The target was a protein from Brevibacillus containing a helix-turn-helix, conjugative transposon-like domain, and the sequence used may be just one domain of it.

Target sequence: MKLLPLVTRAQGNDDNALIEIFKMFEPKIQKSLRVIKRHDMKEDYKQEVYLRIIKAVRKYDLENVPDFIQYITSKK

The binder was an antibody Fv, with a heavy chain (HC) and a light chain (LC), each numbered sequentially.

Starting design: VH: EVQLVESGGGLVQPGGSLKLSCAASGFTFSNGWIHWVRQASGKGLEWVGRIKPKADNYATAYAASMRGRLTISRDDSKNTAFLQMNSLKSDDTAMYYCVIGVPVFAQQWGQGTLVTVSS VL: DIVMTQSPLSLSVTPGEPASISCRSSQSLLASFGFNLLEWYLQKPGQSPQPLIYLNSLRFSGVPDRFSGSGSGTDFTLKIIRVEAEDAGTYYCMQKYQDPNTFGQGTRLEIK

This is the structural model for those sequences.
């Protein structure tokens, strides 16, 4: 699944496209979760990451598509 | 600035037809899902139908109460969506809203256009 | 069709006090990764509806943080921590899980 078409659809209020973007980040999320011991803190971390992805999708300028992956992976 | 303007409402006789328009400006219309929602006076909201963007082949869906009597279409070059209504009944009398997704996960609702179906 | 049932249908709240509105669906709205495909709207008297919450838990742009959504599966709650006079109106939940999308019957919030 290519990221750009998903970002475009998510910007158009397509919830399923947004959820697919969340799925693409799942491996990175699971890797980060290994260092968190408490189960309640794992859920808080996941929610924070999802909100960061949403903010990135909201703010991403479609005319600057090559930078989206860089923006997300820069860890804000 | 994002703006939505519905038009085409008015008084029509039972059995008649009416075409509503929804014109948008201030964002990239062609990526958005476009919904129509109606509300009879003193009643709740009722979803009427929607049309997906070009990337999804303009796929449409309609509420059961309206199926077979409606066609939703869009002209992305004009930032305009349409709701064609046929075989109108008195219980189709309502305020009709268009709803469009915008780039920052805001939904924009128009102010509505009134359709009155009466003899 | 998924039936959306709201309760209460009306409530009256003193300014500054909390309010809760319940929405129940006839089948699960749970999507992947724990998200529910449910939205909340406010319609103030004489106005178009305005969006509040999407994916049951995330606020639309410009919505004050005193609004929050919770619940999962078939049971959902919209909470207002401290009700203000401008919050008066009718609240609707709507599912986006499947076509046709469907609304709850509405909950009228009055300010005492």
């Amino acid at each position: 699944m290519k990221l750009l078409p998903l970002v475009t659809r998510a910007q158009g209020n397509d919830d399923n496209a947004l959820i697919e973007i969340f799925k693409m980040f799942e491996p990175k999320i699971q890797k980060s979760l290994r260092v968190i011991k408490r189960h309640d803190m794992k859920e808080d971390y996941k929610q924070e990451v999802y909100l960061r992805i949403i903010k990135a999708v909201r703010k991403y300028d479609l005319e600057n598509v090559p930078d989206f992956i860089q923006y997300i992976t820069s860890k804000k | 600035e994002v703006q939505l303007v519905e038009s085409g409402g008015g008084l029509v006789q039972p059995g008649g037809s009416l075409k509503l328009s929804c014109a948008a400006s201030g964002f990239t219309f062609s990526n958005g899902w476009i919904h129509w929602v109606r509300q009879a006076s003193g009643k709740g909201l009722e979803w009427v139908g929607r049309i997906k963007p070009k990337a999804d082949n303009y796929a449409t869906a309609y509420a059961a109460s309206m199926r077979g009597r409606l066609t939703i279409s869009r002209d992305d070059s004009k930032n305009t969506a349409f709701l064609q209504m046929n075989s109108l009944k008195s219980d189709d009398t309502a305020m009709y809203y268009c709803v469009i997704g915008v780039p920052v996960f805001a939904q924009q609702w128009g102010q509505g256009t009134l359709v009155t179906v009466s003899s | 069709d998924i039936v959306m049932t709201q309760s209460p249908l009306s409530l009256s709240v003193t300014p500054g006090e909390p309010a809760s509105i319940s929405c129940r669906s006839s089948q699960s709205l749970l999507a992947s990764f724990g998200f529910n495909l449910l939205e909340w709207y406010l319609q103030k008297p004489g106005q178009s509806p305005q969006p509040l919450i999407y994916l049951n838990s995330l606020r639309f742009s410009g919505v004050p943080d005193r609004f929050s959504g919770s619940g999962s599966g078939t049971d959902f709650t919209l909470k207002i921590i401290r009700v203000e006079a401008e919050d008066a109106g009718t609240y609707y939940c709507m599912q986006k899980y499947q076509d046709p999308n469907t609304f709850g019957q509405g909950t009228r919030l009055e300010i005492k």

The site was mostly helical, spanning Thr8 to Glu26, with a short loop at Asn13 and Asp14, and a second stretch from Gln47 to Arg58. Binder residues here carry HC or LC; the others are the target's. Every structure and outcome was a computed prediction, untested by experiment.

The starting design, which could not be placed reliably on the target, was our first baseline. Given HC F105L in CDR-H3 and LC F35G in CDR-L1, it was predicted to bind worse. Both edits removed aromatic rings, but with no dependable pose before or after, contacts offered no explanation.

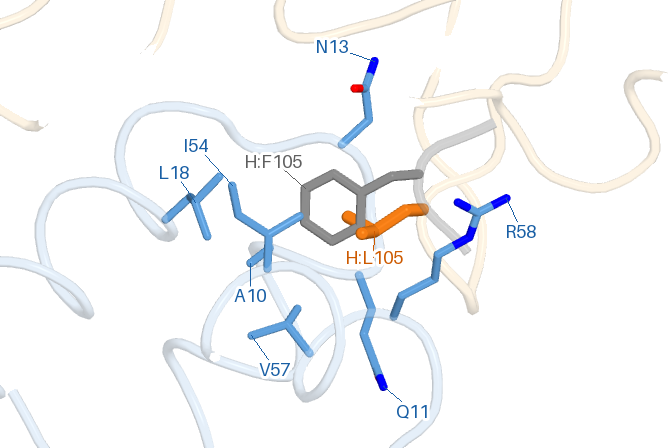
HC F105L near Leu18, Val57 and Arg58, with the old side chain gray, the new one orange and target residues blue. In every panel, a dashed line is a polar contact in that particular model; the text follows the consensus of the predictions, so the two can differ.

A note on HC D56T in CDR-H2 with LC F35Y: the pair weakened predicted affinity. One edit removed a negative charge and the other added a hydroxyl to a ring. The binder's position stayed uncertain, and so did the cause.

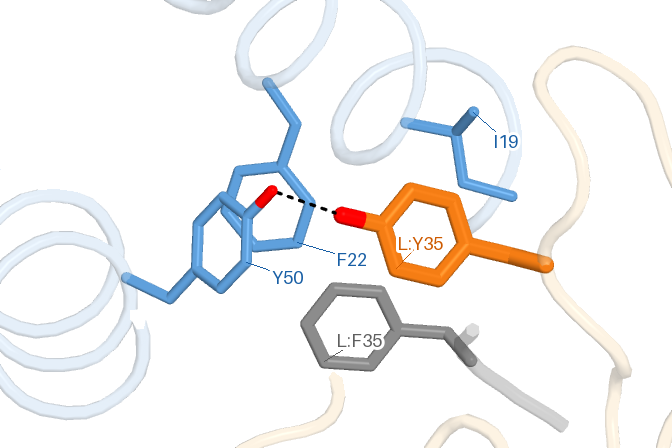
LC F35Y with Ile19, Phe22 and Tyr50.

LC Y54P in the framework, together with LC K96E in CDR-L3, appeared detrimental to modelled binding. Proline can strain a strand, and glutamate reversed a charge, but without a trustworthy pose these remained guesses.

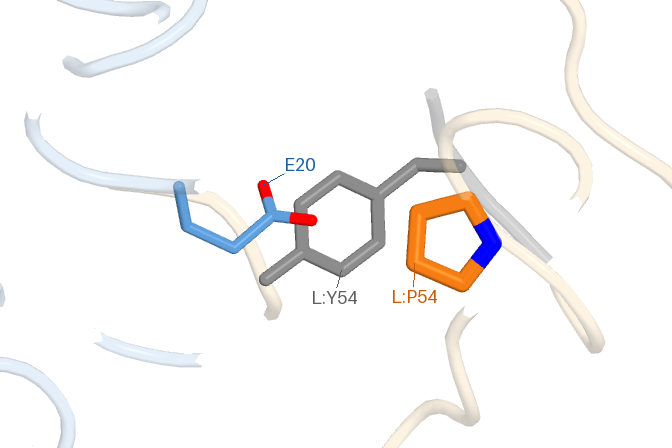
LC Y54P near Glu20, with the old binder laid onto the new pose.

With HC V104T and HC F105N, the binder was expected to bind better, and this variant became the baseline. Two hydrophobic side chains in CDR-H3 had turned polar. Neither newcomer touched the target consistently, so contacts did not account for the gain.

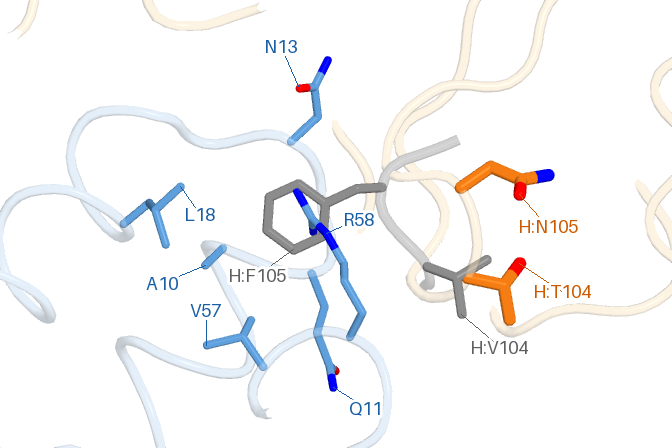
HC V104T and HC F105N near Gln11, Asn13 and Arg58.

Next came HC P103N with LC L37F, which improved predicted affinity and became the baseline. HC Pro103 had simply rested against Gln11. The asparagine formed backbone hydrogen bonds with Gln11 and Arg58, perhaps helped by having the backbone NH that proline lacks, and neighbouring HC Thr104 gained bonds to Ala10 and Gln11. In CDR-L1, LC Leu37 had touched only Asp15, whereas the larger phenylalanine also covered Asn16 and Ile19. Either edit, or both, could have mattered.

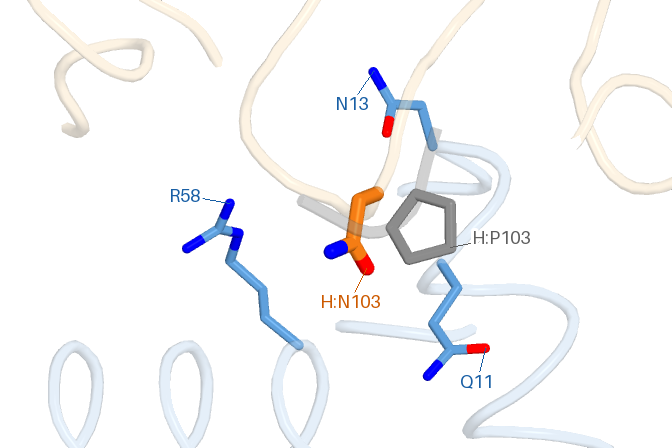
HC P103N with Gln11, Asn13 and Arg58.

LC F33W in CDR-L1 and LC L55S in CDR-L2 together appeared highly detrimental to predicted binding. LC Phe33 had lain against Ile19, Lys23 and Glu26, and LC Leu55 against Asp15. Afterwards, the binder had no reliable pose. Tryptophan may have been too bulky, or serine too small to maintain the packing.

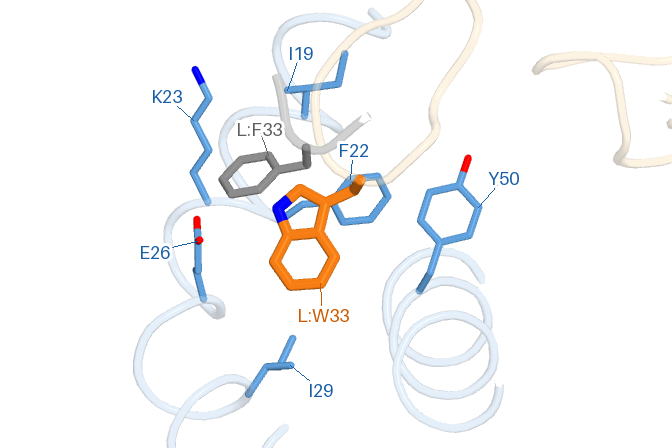
LC F33W with Ile19, Phe22, Lys23 and Glu26.

When given HC N103R and HC N105D, the binder was predicted to bind far worse. Both asparagines had hydrogen-bonded to Arg58. HC Asp105 now made a salt bridge with it, but HC Arg103 brought a second positive charge close by, and HC Thr104 and HC Ala106 lost backbone bonds to Gln11 and Asn13. Repulsion and a disturbed loop plausibly outweighed the new bridge.

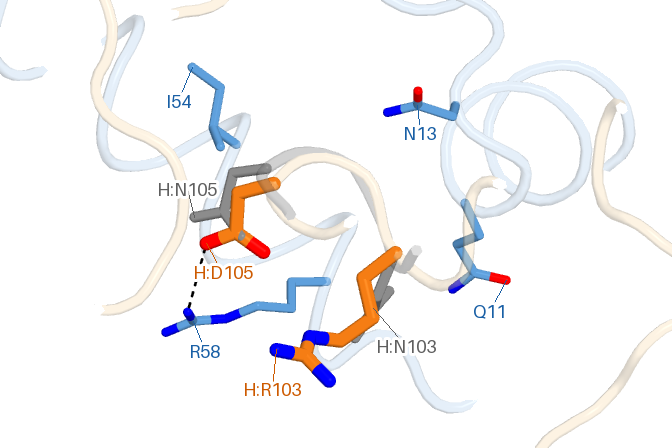
HC N103R and HC N105D with Gln11, Asn13 and Arg58.

Consider HC N31Y in CDR-H1: it left predicted affinity about as it was. The asparagine's hydrogen bond to the Thr8 backbone gave way to ring packing on the same residue, apparently an even trade. We kept the baseline.

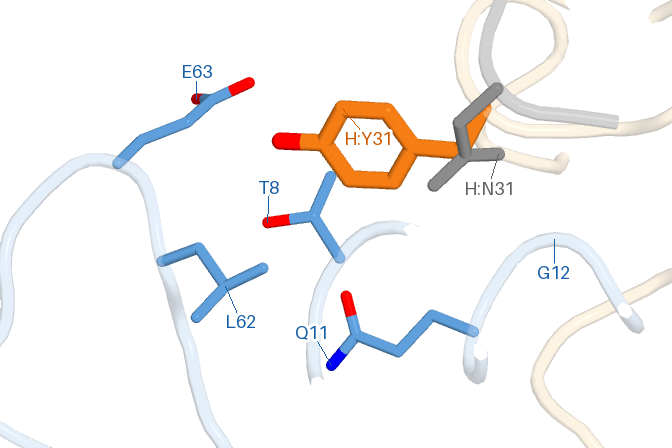
HC N31Y with Thr8, Gln11 and Gly12.

HC N103D with LC F35W appeared unfavorable for binding in the prediction. The aspartate replaced a backbone bond to Arg58 with a salt bridge, and the tryptophan added Ile19 to the phenylalanine's contacts with Phe22 and Tyr50. That sounded attractive, but HC Thr104 lost its bonds to Ala10 and Gln11, and HC Asn31 its bond to Thr8. Once again, a salt bridge to Arg58 had come with losses nearby.

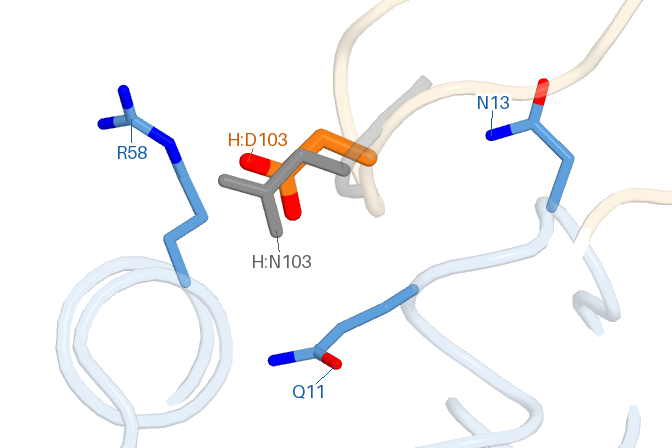
HC N103D with Gln11, Asn13 and Arg58.

Carrying HC T104V and LC L55F, the binder was expected to bind much as before, so the baseline stood. HC Thr104 had bonded to Ala10, Gln11 and Asn13 and packed on Leu18 and Arg58; valine only packed, against Ala10 and Val57. Meanwhile, phenylalanine at LC 55 kept the Asp15 contact and added Leu18. Extra packing may have offset the lost bonds, or both edits may have mattered little.

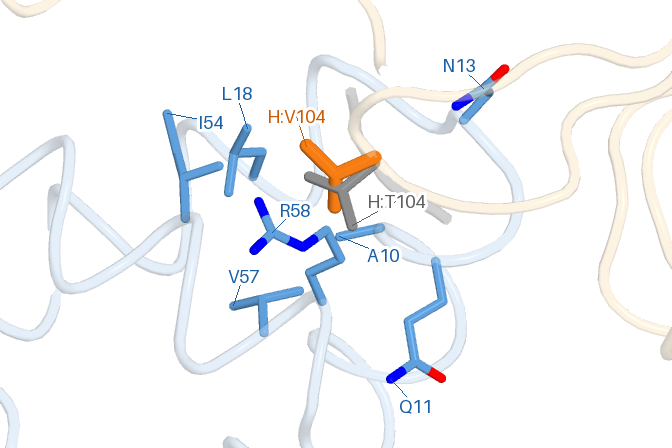
HC T104V with Ala10, Gln11, Asn13 and Val57.

As for HC G32E in CDR-H1 with LC F35Q, predicted affinity fell sharply. HC Gly32 had just grazed Gly12, and LC Phe35 had packed on Phe22 and Tyr50. The variant could no longer be placed with confidence. Glutamate may have lacked room, and polar glutamine was probably a poor partner for two aromatic rings.

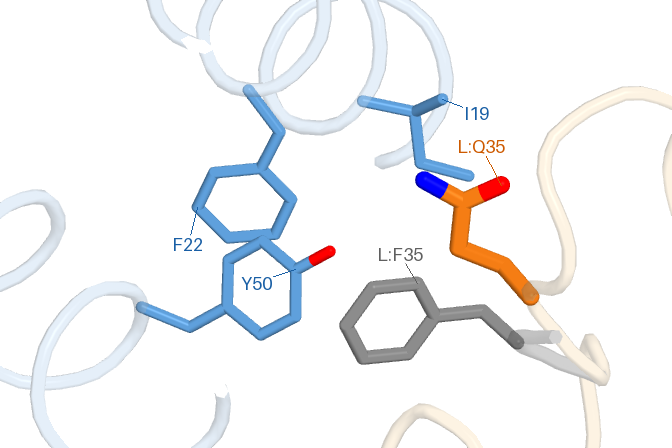
LC F35Q with Ile19, Phe22 and Tyr50, the variant laid onto the earlier design's pose.

LC L58F in CDR-L2 appeared beneficial to predicted binding and gave us a new baseline. The leucine had scarcely reached Leu51 and Ile54. Phenylalanine packed against both, and against Phe22, Gln47 and Tyr50, while LC Ser57 gained a backbone bond to Gln47. This edit came alone, so the credit was its own: the larger ring seemingly filled a mostly hydrophobic patch that leucine had left open.

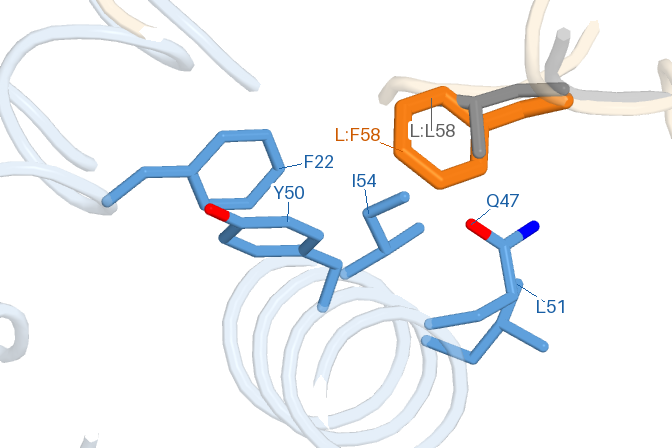
LC L58F with Phe22, Gln47, Tyr50, Leu51 and Ile54.

If given HC W33L in CDR-H1 and LC S32G in CDR-L1, the binder would likely bind worse, according to the prediction. Leucine kept the tryptophan's backbone bond with Gly12 but lost its packing on Asp14, and glycine gave up the serine's hydrogen bond to Lys23. Each smaller residue surrendered a contact, so either could have contributed.

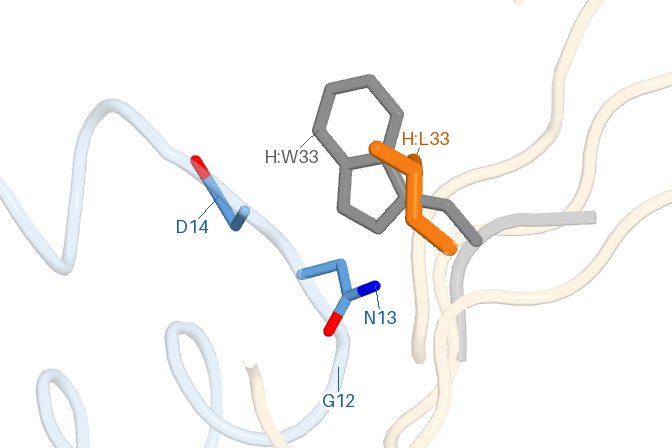
HC W33L with Gly12, Asn13 and Asp14.

Now take HC N31S with HC G101Q in CDR-H3: these greatly weakened predicted affinity. Serine lost the bond to Thr8, though the tyrosine variant had shown that this bond could be replaced. Glutamine pressed on Gly12 and Asn13, which glycine had only brushed, and HC Asn103 lost its backbone bonds to Gln11 and Arg58. Crowding may have displaced the loop, although the edits were not separated.

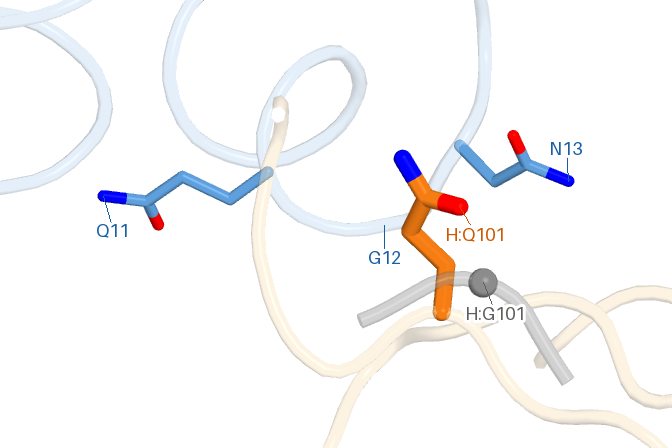
HC G101Q with Gln11, Gly12 and Asn13.

HC V102L with HC N103L, both in CDR-H3, appeared very damaging to modelled binding. HC Leu102, like the valine, hardly touched the target. HC Leu103 retained the backbone bonds but could not reproduce the asparagine's side-chain bond to the Arg58 backbone. HC Trp33 and LC Ser57 also lost their bonds to Gly12 and Gln47, suggesting a wider shift in fit.

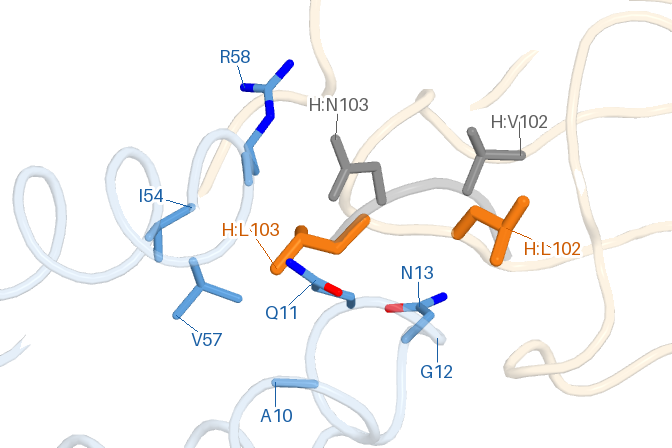
HC V102L and HC N103L with Gln11, Asn13 and Arg58.

With HC A55L in CDR-H2, the binder was predicted to bind essentially no differently. Leucine preserved the alanine's backbone bond to Arg9 and added packing on Thr8 and Arg9. Those polar neighbours perhaps offered little reward for hydrophobic bulk, and the baseline stayed.

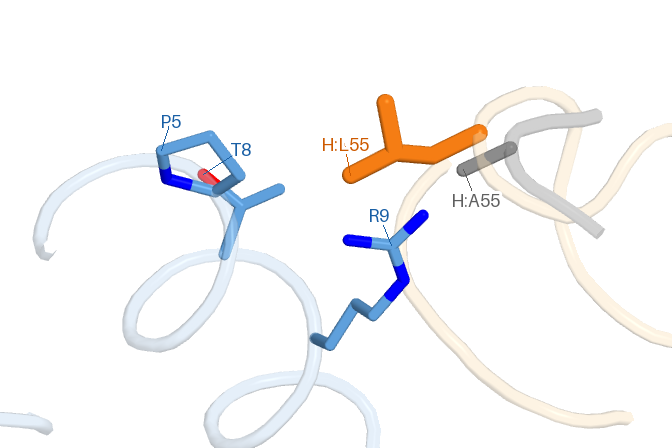
HC A55L with Pro5, Thr8 and Arg9.

The best design overall was therefore the baseline reached with LC L58F, which also carried HC P103N, HC V104T, HC F105N and LC L37F. It was predicted to bind far better than the start, with a confidently modelled interface.

Final design: VH: EVQLVESGGGLVQPGGSLKLSCAASGFTFSNGWIHWVRQASGKGLEWVGRIKPKADNYATAYAASMRGRLTISRDDSKNTAFLQMNSLKSDDTAMYYCVIGVNTNAQQWGQGTLVTVSS VL: DIVMTQSPLSLSVTPGEPASISCRSSQSLLASFGFNFLEWYLQKPGQSPQPLIYLNSFRFSGVPDRFSGSGSGTDFTLKIIRVEAEDAGTYYCMQKYQDPNTFGQGTRLEIK

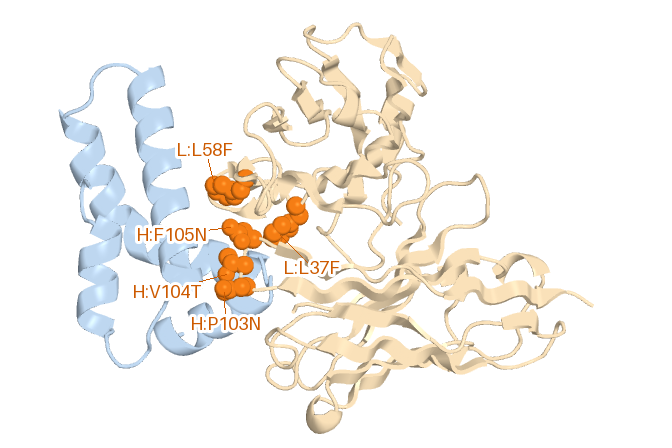
The whole final complex, with the target pale blue, the binder pale orange and side chains that differ from the start as orange spheres.

So what did this target want? The predictions favored a compact, polar, uncharged CDR-H3, with HC Asn103, HC Thr104, HC Asn105 and HC Ala106 hydrogen-bonding to Gln11, Asn13 and Arg58, largely through their backbone. Beside it, HC Trp33 held Gly12 and Asp14. On the light chain, they favored aromatic packing: LC Phe58 on the patch around Phe22, Tyr50, Leu51 and Ile54, supported by LC Phe33, LC Phe35 and LC Phe37 along the helix from Asp15 to Glu26. Salt bridges joined HC Asp56 to Arg9 and LC Lys96 to Asp15.

HC 31 and HC 55 accepted larger side chains with no predicted gain, and valine at HC 104 was tolerated alongside phenylalanine at LC 55. The warnings all came from paired edits and were therefore less certain. The predictions argued against charge or leucine at HC 103, against replacing the glycines at HC 32 and HC 101 near Gly12, against shrinking HC Trp33, LC Ser32 or LC Leu55, and against exchanging the phenylalanines at LC 33 and LC 35, even for larger rings.